# Fitting a nanobody to Nocardia pyrroloquinoline quinone biosynthesis protein D

The site on this target, pyrroloquinoline quinone biosynthesis protein D from Nocardia, posed a problem of mixed chemistry. Its helices, strands and loops placed hydrophobic side chains among acids, arginines and other polar groups. Covering hydrophobic surface is generally favorable, but a polar group that loses its water needs a new partner.

All structures and outcomes described here were predicted by computer, and none was measured in an experiment.

Target sequence, possibly a single domain: MTVSEASVPRLRAGVRLARDAARGDLALLPEGVVVLNDTAAAVLALCDGSSSVGRIVERLAAEYDGVRMTDVSELLERLARRRVVALDG

Starting nanobody: QVQLVESGGGLVQPGGSLRLSCAASGFSITLYEMYWVRQAPGKGPEWLSHMVGKRGTTKYTDSVKGRFTISRDNAKNTLYLQMNSLKPDDTAVYYCVATKMFGLPYYYWGQGTQVTVSS

Predicted complex (target, then binder):
């Protein structure tokens, strides 16, 4: 699966974002749990099915330095393989 | 190669202060989520504070808010923890911990530095 600047990510059906005192940020799936760091959770919070990856990177760059398209794209590819996100576009 | 080396631990009296340092190499700390974590004897790890990105967004756990300050020197690629008003309950091994921004979590840990607060 290849993620591009034009790809439009969204959370897959049944996926919810949560925070656990012991494990931190989580993506809850019907089949399990994916543990996230803070910045991966920030990416997923922007995966609304309306914003392209390019737009998501622009929005993250307002808050974080050193945001790279390749880092965000690789993260989204991994999350797509884990059935956390779906990609349109 | 990613490497984290803590220093600055030691024996200090209650009410005293200590500053911990974490020298990082193999990566820029501005591209990572950087944390201080402590582990007291017989307890699980306690994640005290973190600093994220070049702007240095910070968070603290309630037990250290107002007493501990996380900071860094980007030119030296070094993270700091200023610890004031130290209490015996702060006795622990303190670790510098890092994970790359915008990745799935893999946490790199330093070897730790011992802090002992005792009269």
């Amino acid at each position: 699966m290849t993620v591009s600047e034009a790809s439009v990510p969204r959370l897959r059906a049944g996926v919810r974002l949560a925070r656990d005192a012991a494990r931190g940020d989580l993506a809850l799936l019907p089949e399990g749990v994916v543990v996230l760091n803070d910045t991966a959770a920030a990416v997923l919070a922007l995966c609304d099915g309306s914003s392209s990856v390019g737009r998501i990177v622009e929005r993250l760059a307002a808050e974080y330095d050193g945001v790279r398209m390749t880092d965000v794209s690789e993260l989204l590819e991994r999350l797509a393989r884990r059935r956390v996100v779906a990609l349109d576009g | 190669q990613v490497q984290l080396v803590e220093s600055g631990g030691g024996l200090v009296q209650p009410g005293g202060s200590l500053r911990l340092s974490c020298a990082a190499s193999g990566f820029s700390i501005t591209l990572y989520e950087m944390y201080w974590v402590r582990q007291a004897p017989g307890k699980g790890p306690e994640w005290l504070s973190h600093m994220v990105g070049k702007r240095g967004t910070t968070k603290y756990t309630d037990s250290v808010k107002g007493r501990f300050t996380i900071s860094r020197d980007n030119a030296k690629n070094t993270l700091y923890l200023q610890m004031n008003s130290l209490k015996p309950d702060d006795t622990a091994v303190y670790y510098c911990v890092a994970t790359k921004m915008f990745g799935l979590p893999y946490y790199y840990w330093g070897q730790g530095t011992q802090v002992t607060v005792s009269s």

Residues are numbered sequentially along each chain, without an antibody numbering scheme. Each trial made one replacement in the baseline, the best design up to that point, within the binder's recognition loops (CDR1, CDR2 and CDR3).

## Trial 1: glutamine in place of Met101

Glutamine in place of Met101, in CDR3, was predicted to stabilize the complex. Methionine had rested against the target's Thr39 and Tyr64. Glutamine kept the Thr39 contact, left Tyr64 and hydrogen-bonded to the backbone of Asp65, while the binder's Leu31 and Lys54 gained contacts nearby. An amide probably suited this exposed backbone better than a thioether did. Gln101 entered the baseline.

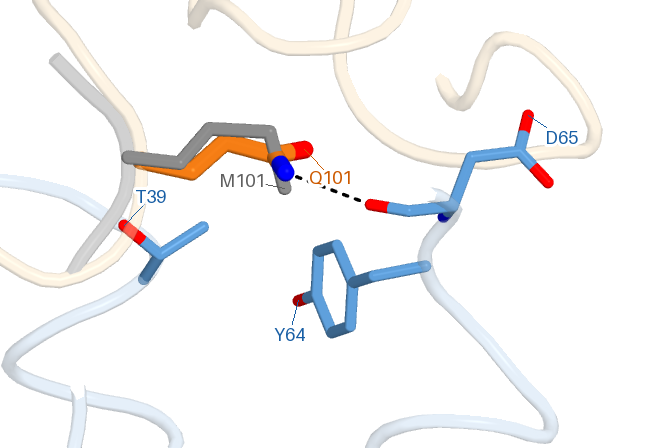
Glutamine (orange) in place of Met101 (gray), with target residues Thr39, Tyr64 and Asp65 in blue. These views use one predicted model apiece and draw its polar contacts as dashes; some don't hold up in repeat predictions, and the text doesn't count them.

## Trial 2: tyrosine in place of Phe102

With tyrosine in place of Phe102, in CDR3, predicted binding was greatly reduced. Phenylalanine had nestled among the target's Thr39, Val43, Leu60, Tyr64 and Val67. Tyrosine lost the last three and touched Asp71, suggesting that this largely hydrophobic pocket accommodated the hydroxyl poorly. Phe102 stayed.

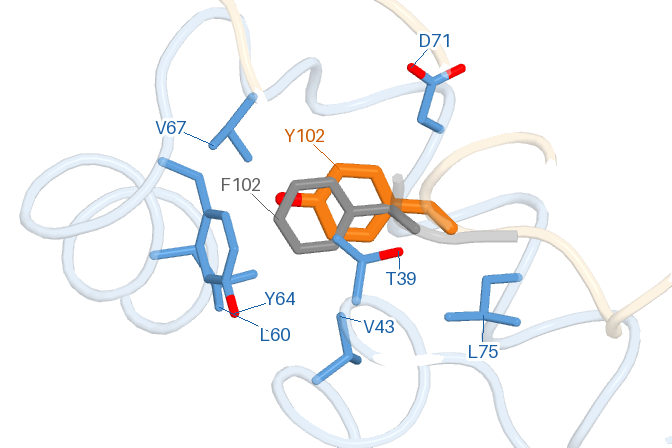
Tyrosine in place of Phe102, with target residues Thr39, Val43, Leu60, Tyr64, Val67 and Asp71.

## Trial 3: asparagine in place of Glu33

Asparagine in place of Glu33, in CDR1, was far inferior by the score and was discarded. Glutamate had lain against the target's Asn37, Asp38 and Thr39, hydrogen-bonding to the backbone of the latter two and to the Thr39 side chain. Carboxylates suit the start of a helix, where backbone NH groups lack partners. The shorter, neutral asparagine may have been unable to fill that role, although the variant could not be placed reliably enough to tell.

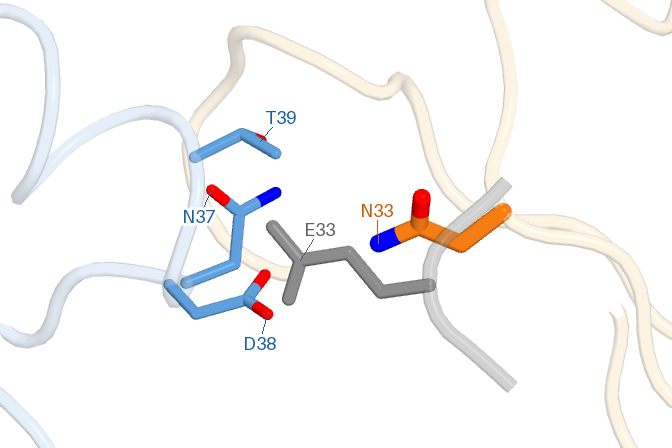
Asparagine in place of Glu33, with target residues Asn37, Asp38 and Thr39.

## Trial 4: valine in place of Lys54

Valine in place of Lys54, in CDR2, was predicted to destabilize the complex severely. It preserved lysine's contacts with the target's Glu63, Tyr64 and Asp65, but lost the hydrogen bond to the Ala61 backbone and the contact with Ala62. These modest changes did not readily explain so large a penalty. Lysine was retained.

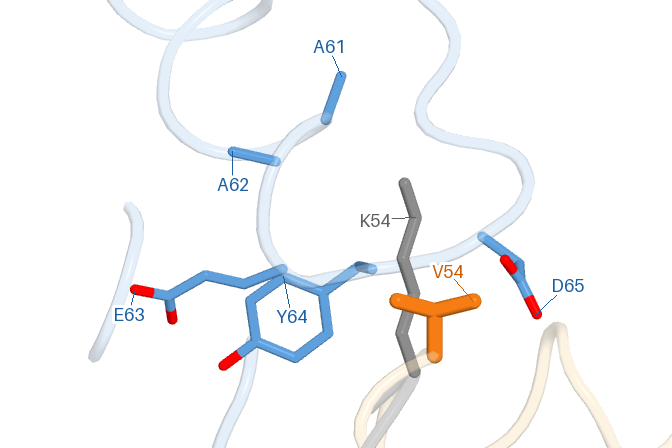
Valine in place of Lys54, with target residues Ala61 through Asp65.

## Trial 5: asparagine in place of His50

Asparagine in place of His50, in CDR2, left predicted binding essentially unchanged. Histidine had only grazed the target's Asp38, whereas asparagine hydrogen-bonded to it. The new bond may merely have repaid the cost of displacing water, and the baseline kept histidine.

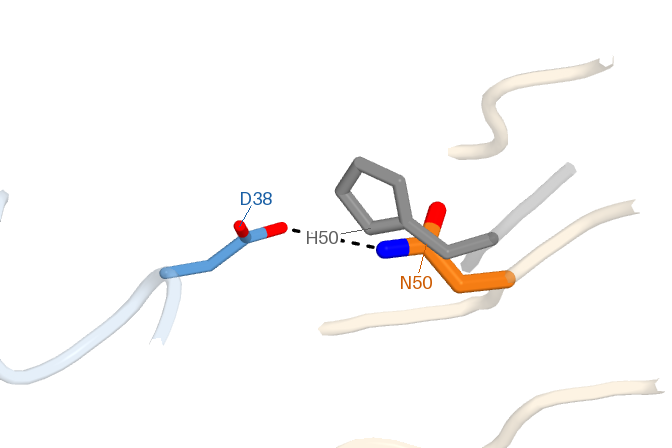
Asparagine in place of His50, with target residue Asp38.

## Trial 6: leucine in place of Glu33

Leucine in place of Glu33 reduced predicted binding. It touched only the target's Asn37 and could make none of glutamate's hydrogen bonds to Asp38 and Thr39. Contacts also shifted elsewhere in CDR1 and CDR2, but the missing carboxylate was again the likely cause. Glu33 remained.

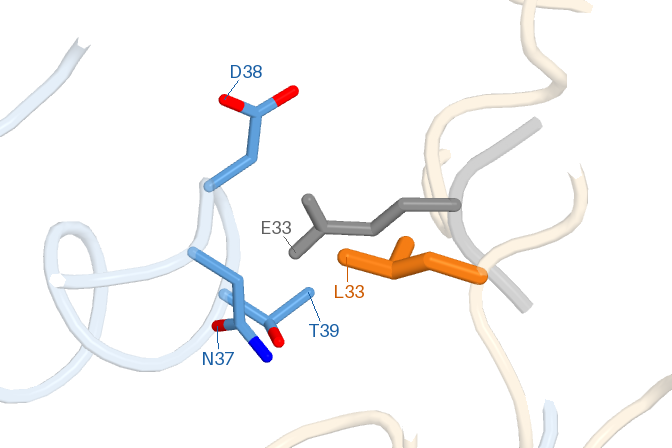
Leucine in place of Glu33, with target residues Asn37, Asp38 and Thr39.

## Trial 7: asparagine in place of Thr30

Asparagine in place of Thr30, in CDR1, proved superior by the score. Threonine had scarcely reached the target's Asp65, and asparagine formed a hydrogen bond with it. Placing a donor farther from the backbone apparently helped, even though the binder's Lys54 lost some packing against the target's Ala62 and Glu63. Asn30 was carried forward with Gln101.

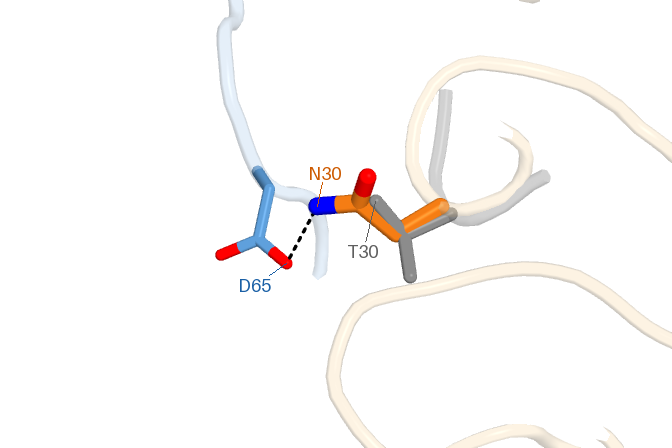
Asparagine in place of Thr30, with target residue Asp65.

## Trial 8: threonine in place of Gly103

Threonine in place of Gly103, in CDR3, made no appreciable difference to predicted binding. The backbone hydrogen bond to the target's Asn37 survived, and threonine added a bond to Arg78. Restraining a flexible, hydrated arginine may have offset that gain. Glycine was kept.

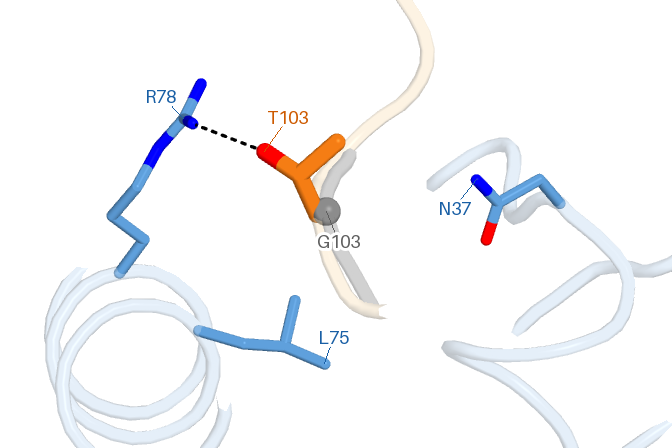
Threonine in place of Gly103, with target residues Asn37, Leu75 and Arg78.

## Trial 9: tryptophan in place of Lys100

Tryptophan in place of Lys100, in CDR3, was predicted to destabilize the complex strongly and was dropped. Lysine had formed a salt bridge with the target's Asp71, despite the positive Arg68 nearby. Tryptophan lay against Asp71 and hydrogen-bonded to it, while the binder's Thr99 lost contact with the target's Asn37. The bulky ring may have disturbed the loop, though its size and the loss of charge could not be separated.

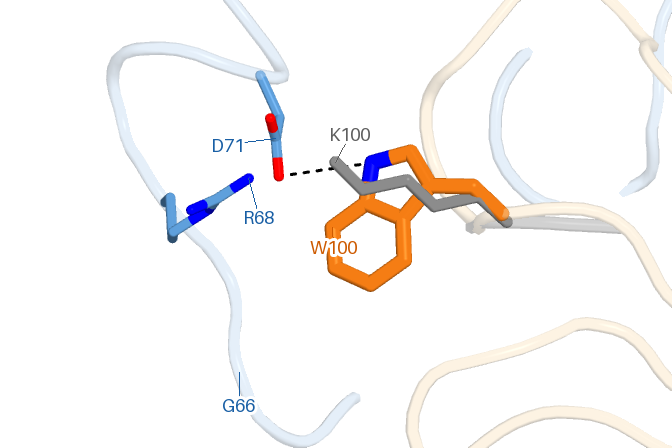
Tryptophan in place of Lys100, with target residues Gly66, Arg68 and Asp71.

## Trial 10: glutamate in place of Phe102

Glutamate in place of Phe102 sharply reduced predicted binding. No dependable bound arrangement emerged, so the new contacts were unknown. Burying a charge where the ring had met the target's Val43, Leu60 and Val67 would presumably have been costly. The baseline stood.

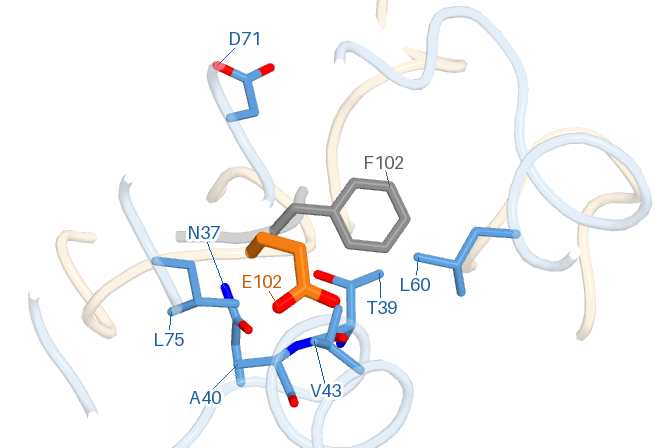
Glutamate in place of Phe102, laid onto the baseline's pose, with target residues including Thr39, Val43, Leu60 and Asp71.

## Trial 11: aspartate in place of Thr99

With aspartate in place of Thr99, in CDR3, predicted binding was improved. Threonine had simply leaned on the target's Asn37, whereas aspartate hydrogen-bonded to it. A carboxylate is a good acceptor for an amide, and this pairing plausibly outweighed the lost contact between the binder's Val52 and the target's Tyr64. Asp99 joined Asn30 and Gln101 in the baseline.

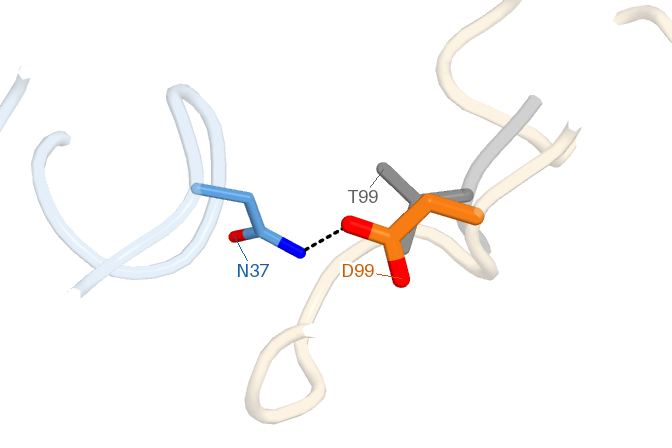
Aspartate in place of Thr99, with target residue Asn37.

## Trial 12: glutamine in place of Gly103

Glutamine in place of Gly103 was about level with the baseline by the score and was not adopted. The backbone bond to the target's Asn37 persisted, which may explain the tolerance. The binder's Lys100 lost its salt bridge to Asp71 and its Leu104 lost contact with Arg78, suggesting that neither link to the target was indispensable.

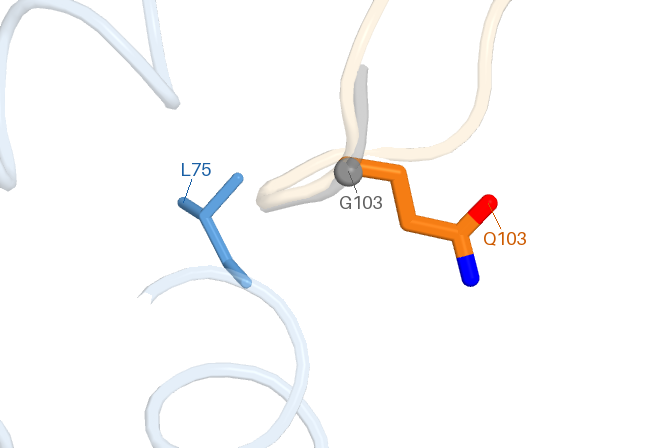
Glutamine in place of Gly103, with target residue Leu75.

## Trial 13: leucine in place of Phe102

With leucine in place of Phe102, predicted binding was practically unchanged. On the target, leucine held on to Thr39 and Val67, gave up Val43, Leu60 and Tyr64, and touched Asp71, whose salt bridge with the binder's Lys100 was lost. Nonpolar character therefore seemed to matter more here than aromaticity. With no gain, phenylalanine stayed.

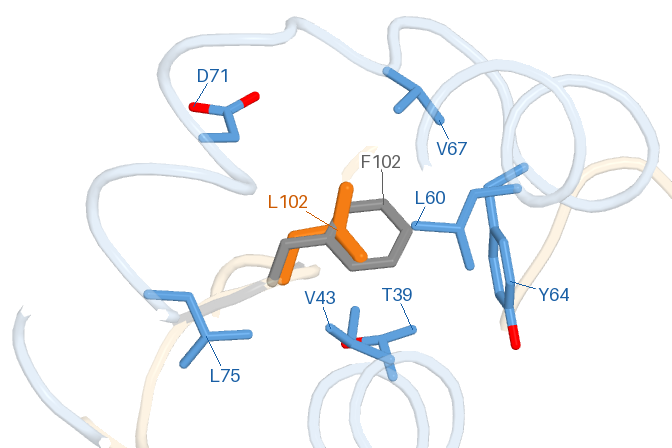
Leucine in place of Phe102, with target residues Thr39, Val43, Leu60, Tyr64, Val67 and Asp71.

## Trial 14: tyrosine in place of Phe102

Tyrosine in place of Phe102, now alongside Asn30 and Asp99, was again far inferior by the score and was set aside. This time the ring kept all of phenylalanine's partners and added the target's Asp71, while the binder's Pro105 lost contact with Asn37. Lost pocket contacts thus could not explain both tyrosine results. The cost of housing the hydroxyl was a likelier common cause.

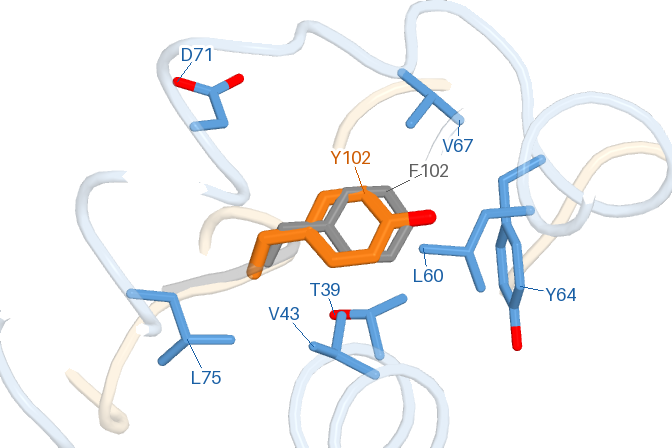
Tyrosine in place of Phe102, with target residues Thr39, Val43, Leu60, Tyr64, Val67 and Asp71.

## Trial 15: isoleucine in place of Leu31

Isoleucine in place of Leu31, in CDR1, was predicted neither to stabilize nor to destabilize the complex appreciably. Both isomers rested against the target's Asp65, which probably offered little to distinguish two hydrocarbon shapes. Leucine remained.

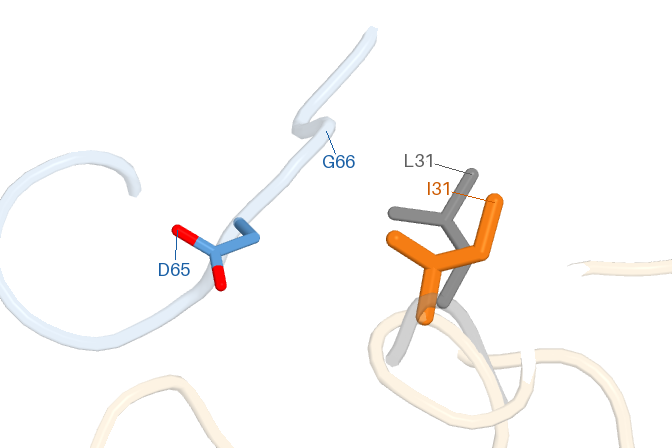
Isoleucine in place of Leu31, with target residues Asp65 and Gly66.

## Trial 16: isoleucine in place of Lys54

Isoleucine in place of Lys54 left predicted binding about the same and was not kept. Like valine, it lost the hydrogen bond to the target's Ala61 but preserved the backbone pairing with Glu63 and the packing against Tyr64 and Asp65. The binder's Val52 also regained contact with Tyr64. The contacts did not clearly explain why valine had fared so much worse, and the two were tried on different baselines.

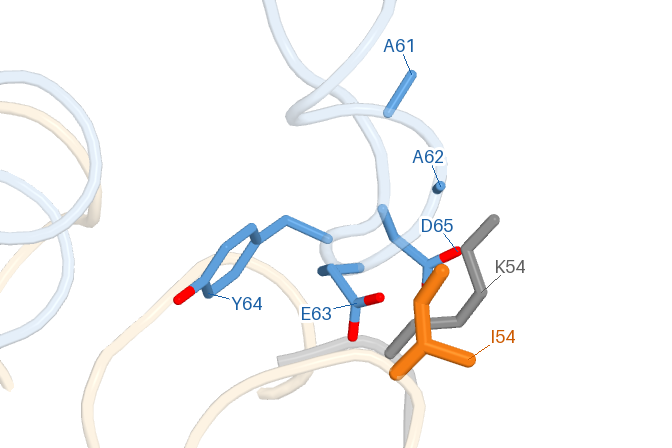
Isoleucine in place of Lys54, with target residues Ala61 through Asp65.

## The final design and what the target wanted

The best design carried asparagine in place of Thr30, aspartate in place of Thr99 and glutamine in place of Met101. It was far superior to the starting nanobody by the score, and its interface was predicted with confidence.

Final sequence: QVQLVESGGGLVQPGGSLRLSCAASGFSINLYEMYWVRQAPGKGPEWLSHMVGKRGTTKYTDSVKGRFTISRDNAKNTLYLQMNSLKPDDTAVYYCVADKQFGLPYYYWGQGTQVTVSS

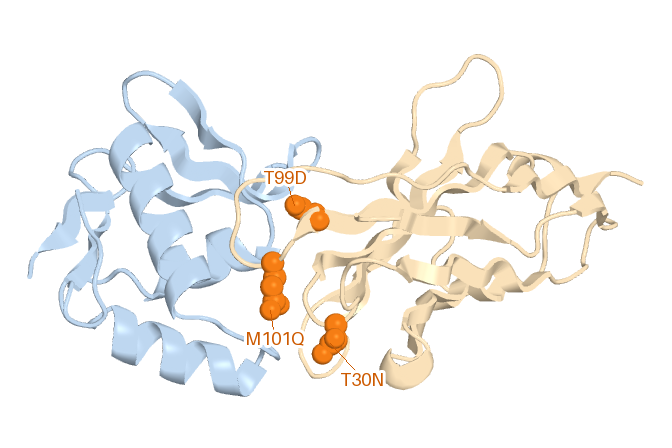
The whole final complex, with the target pale blue, the binder pale orange and the replaced side chains as orange spheres.

The predictions favored two anchors on the binder: glutamate at position 33, bonded to the helix start at the target's Asp38 and Thr39, and phenylalanine or leucine at 102, in the hydrophobic pocket. Around these they favored hydrogen-bonding side chains, with Asn30 and Gln101 engaging the target's Asp65, and Asp99 engaging its Asn37. Extra hydrogen bonds from binder positions 50 and 103 brought no clear benefit.

The predictions argued against asparagine or leucine at 33, a hydroxyl or negative charge at 102, tryptophan at 100 and valine at 54. Lysine remained the best-supported choice at 100, while position 54 accepted either lysine or isoleucine.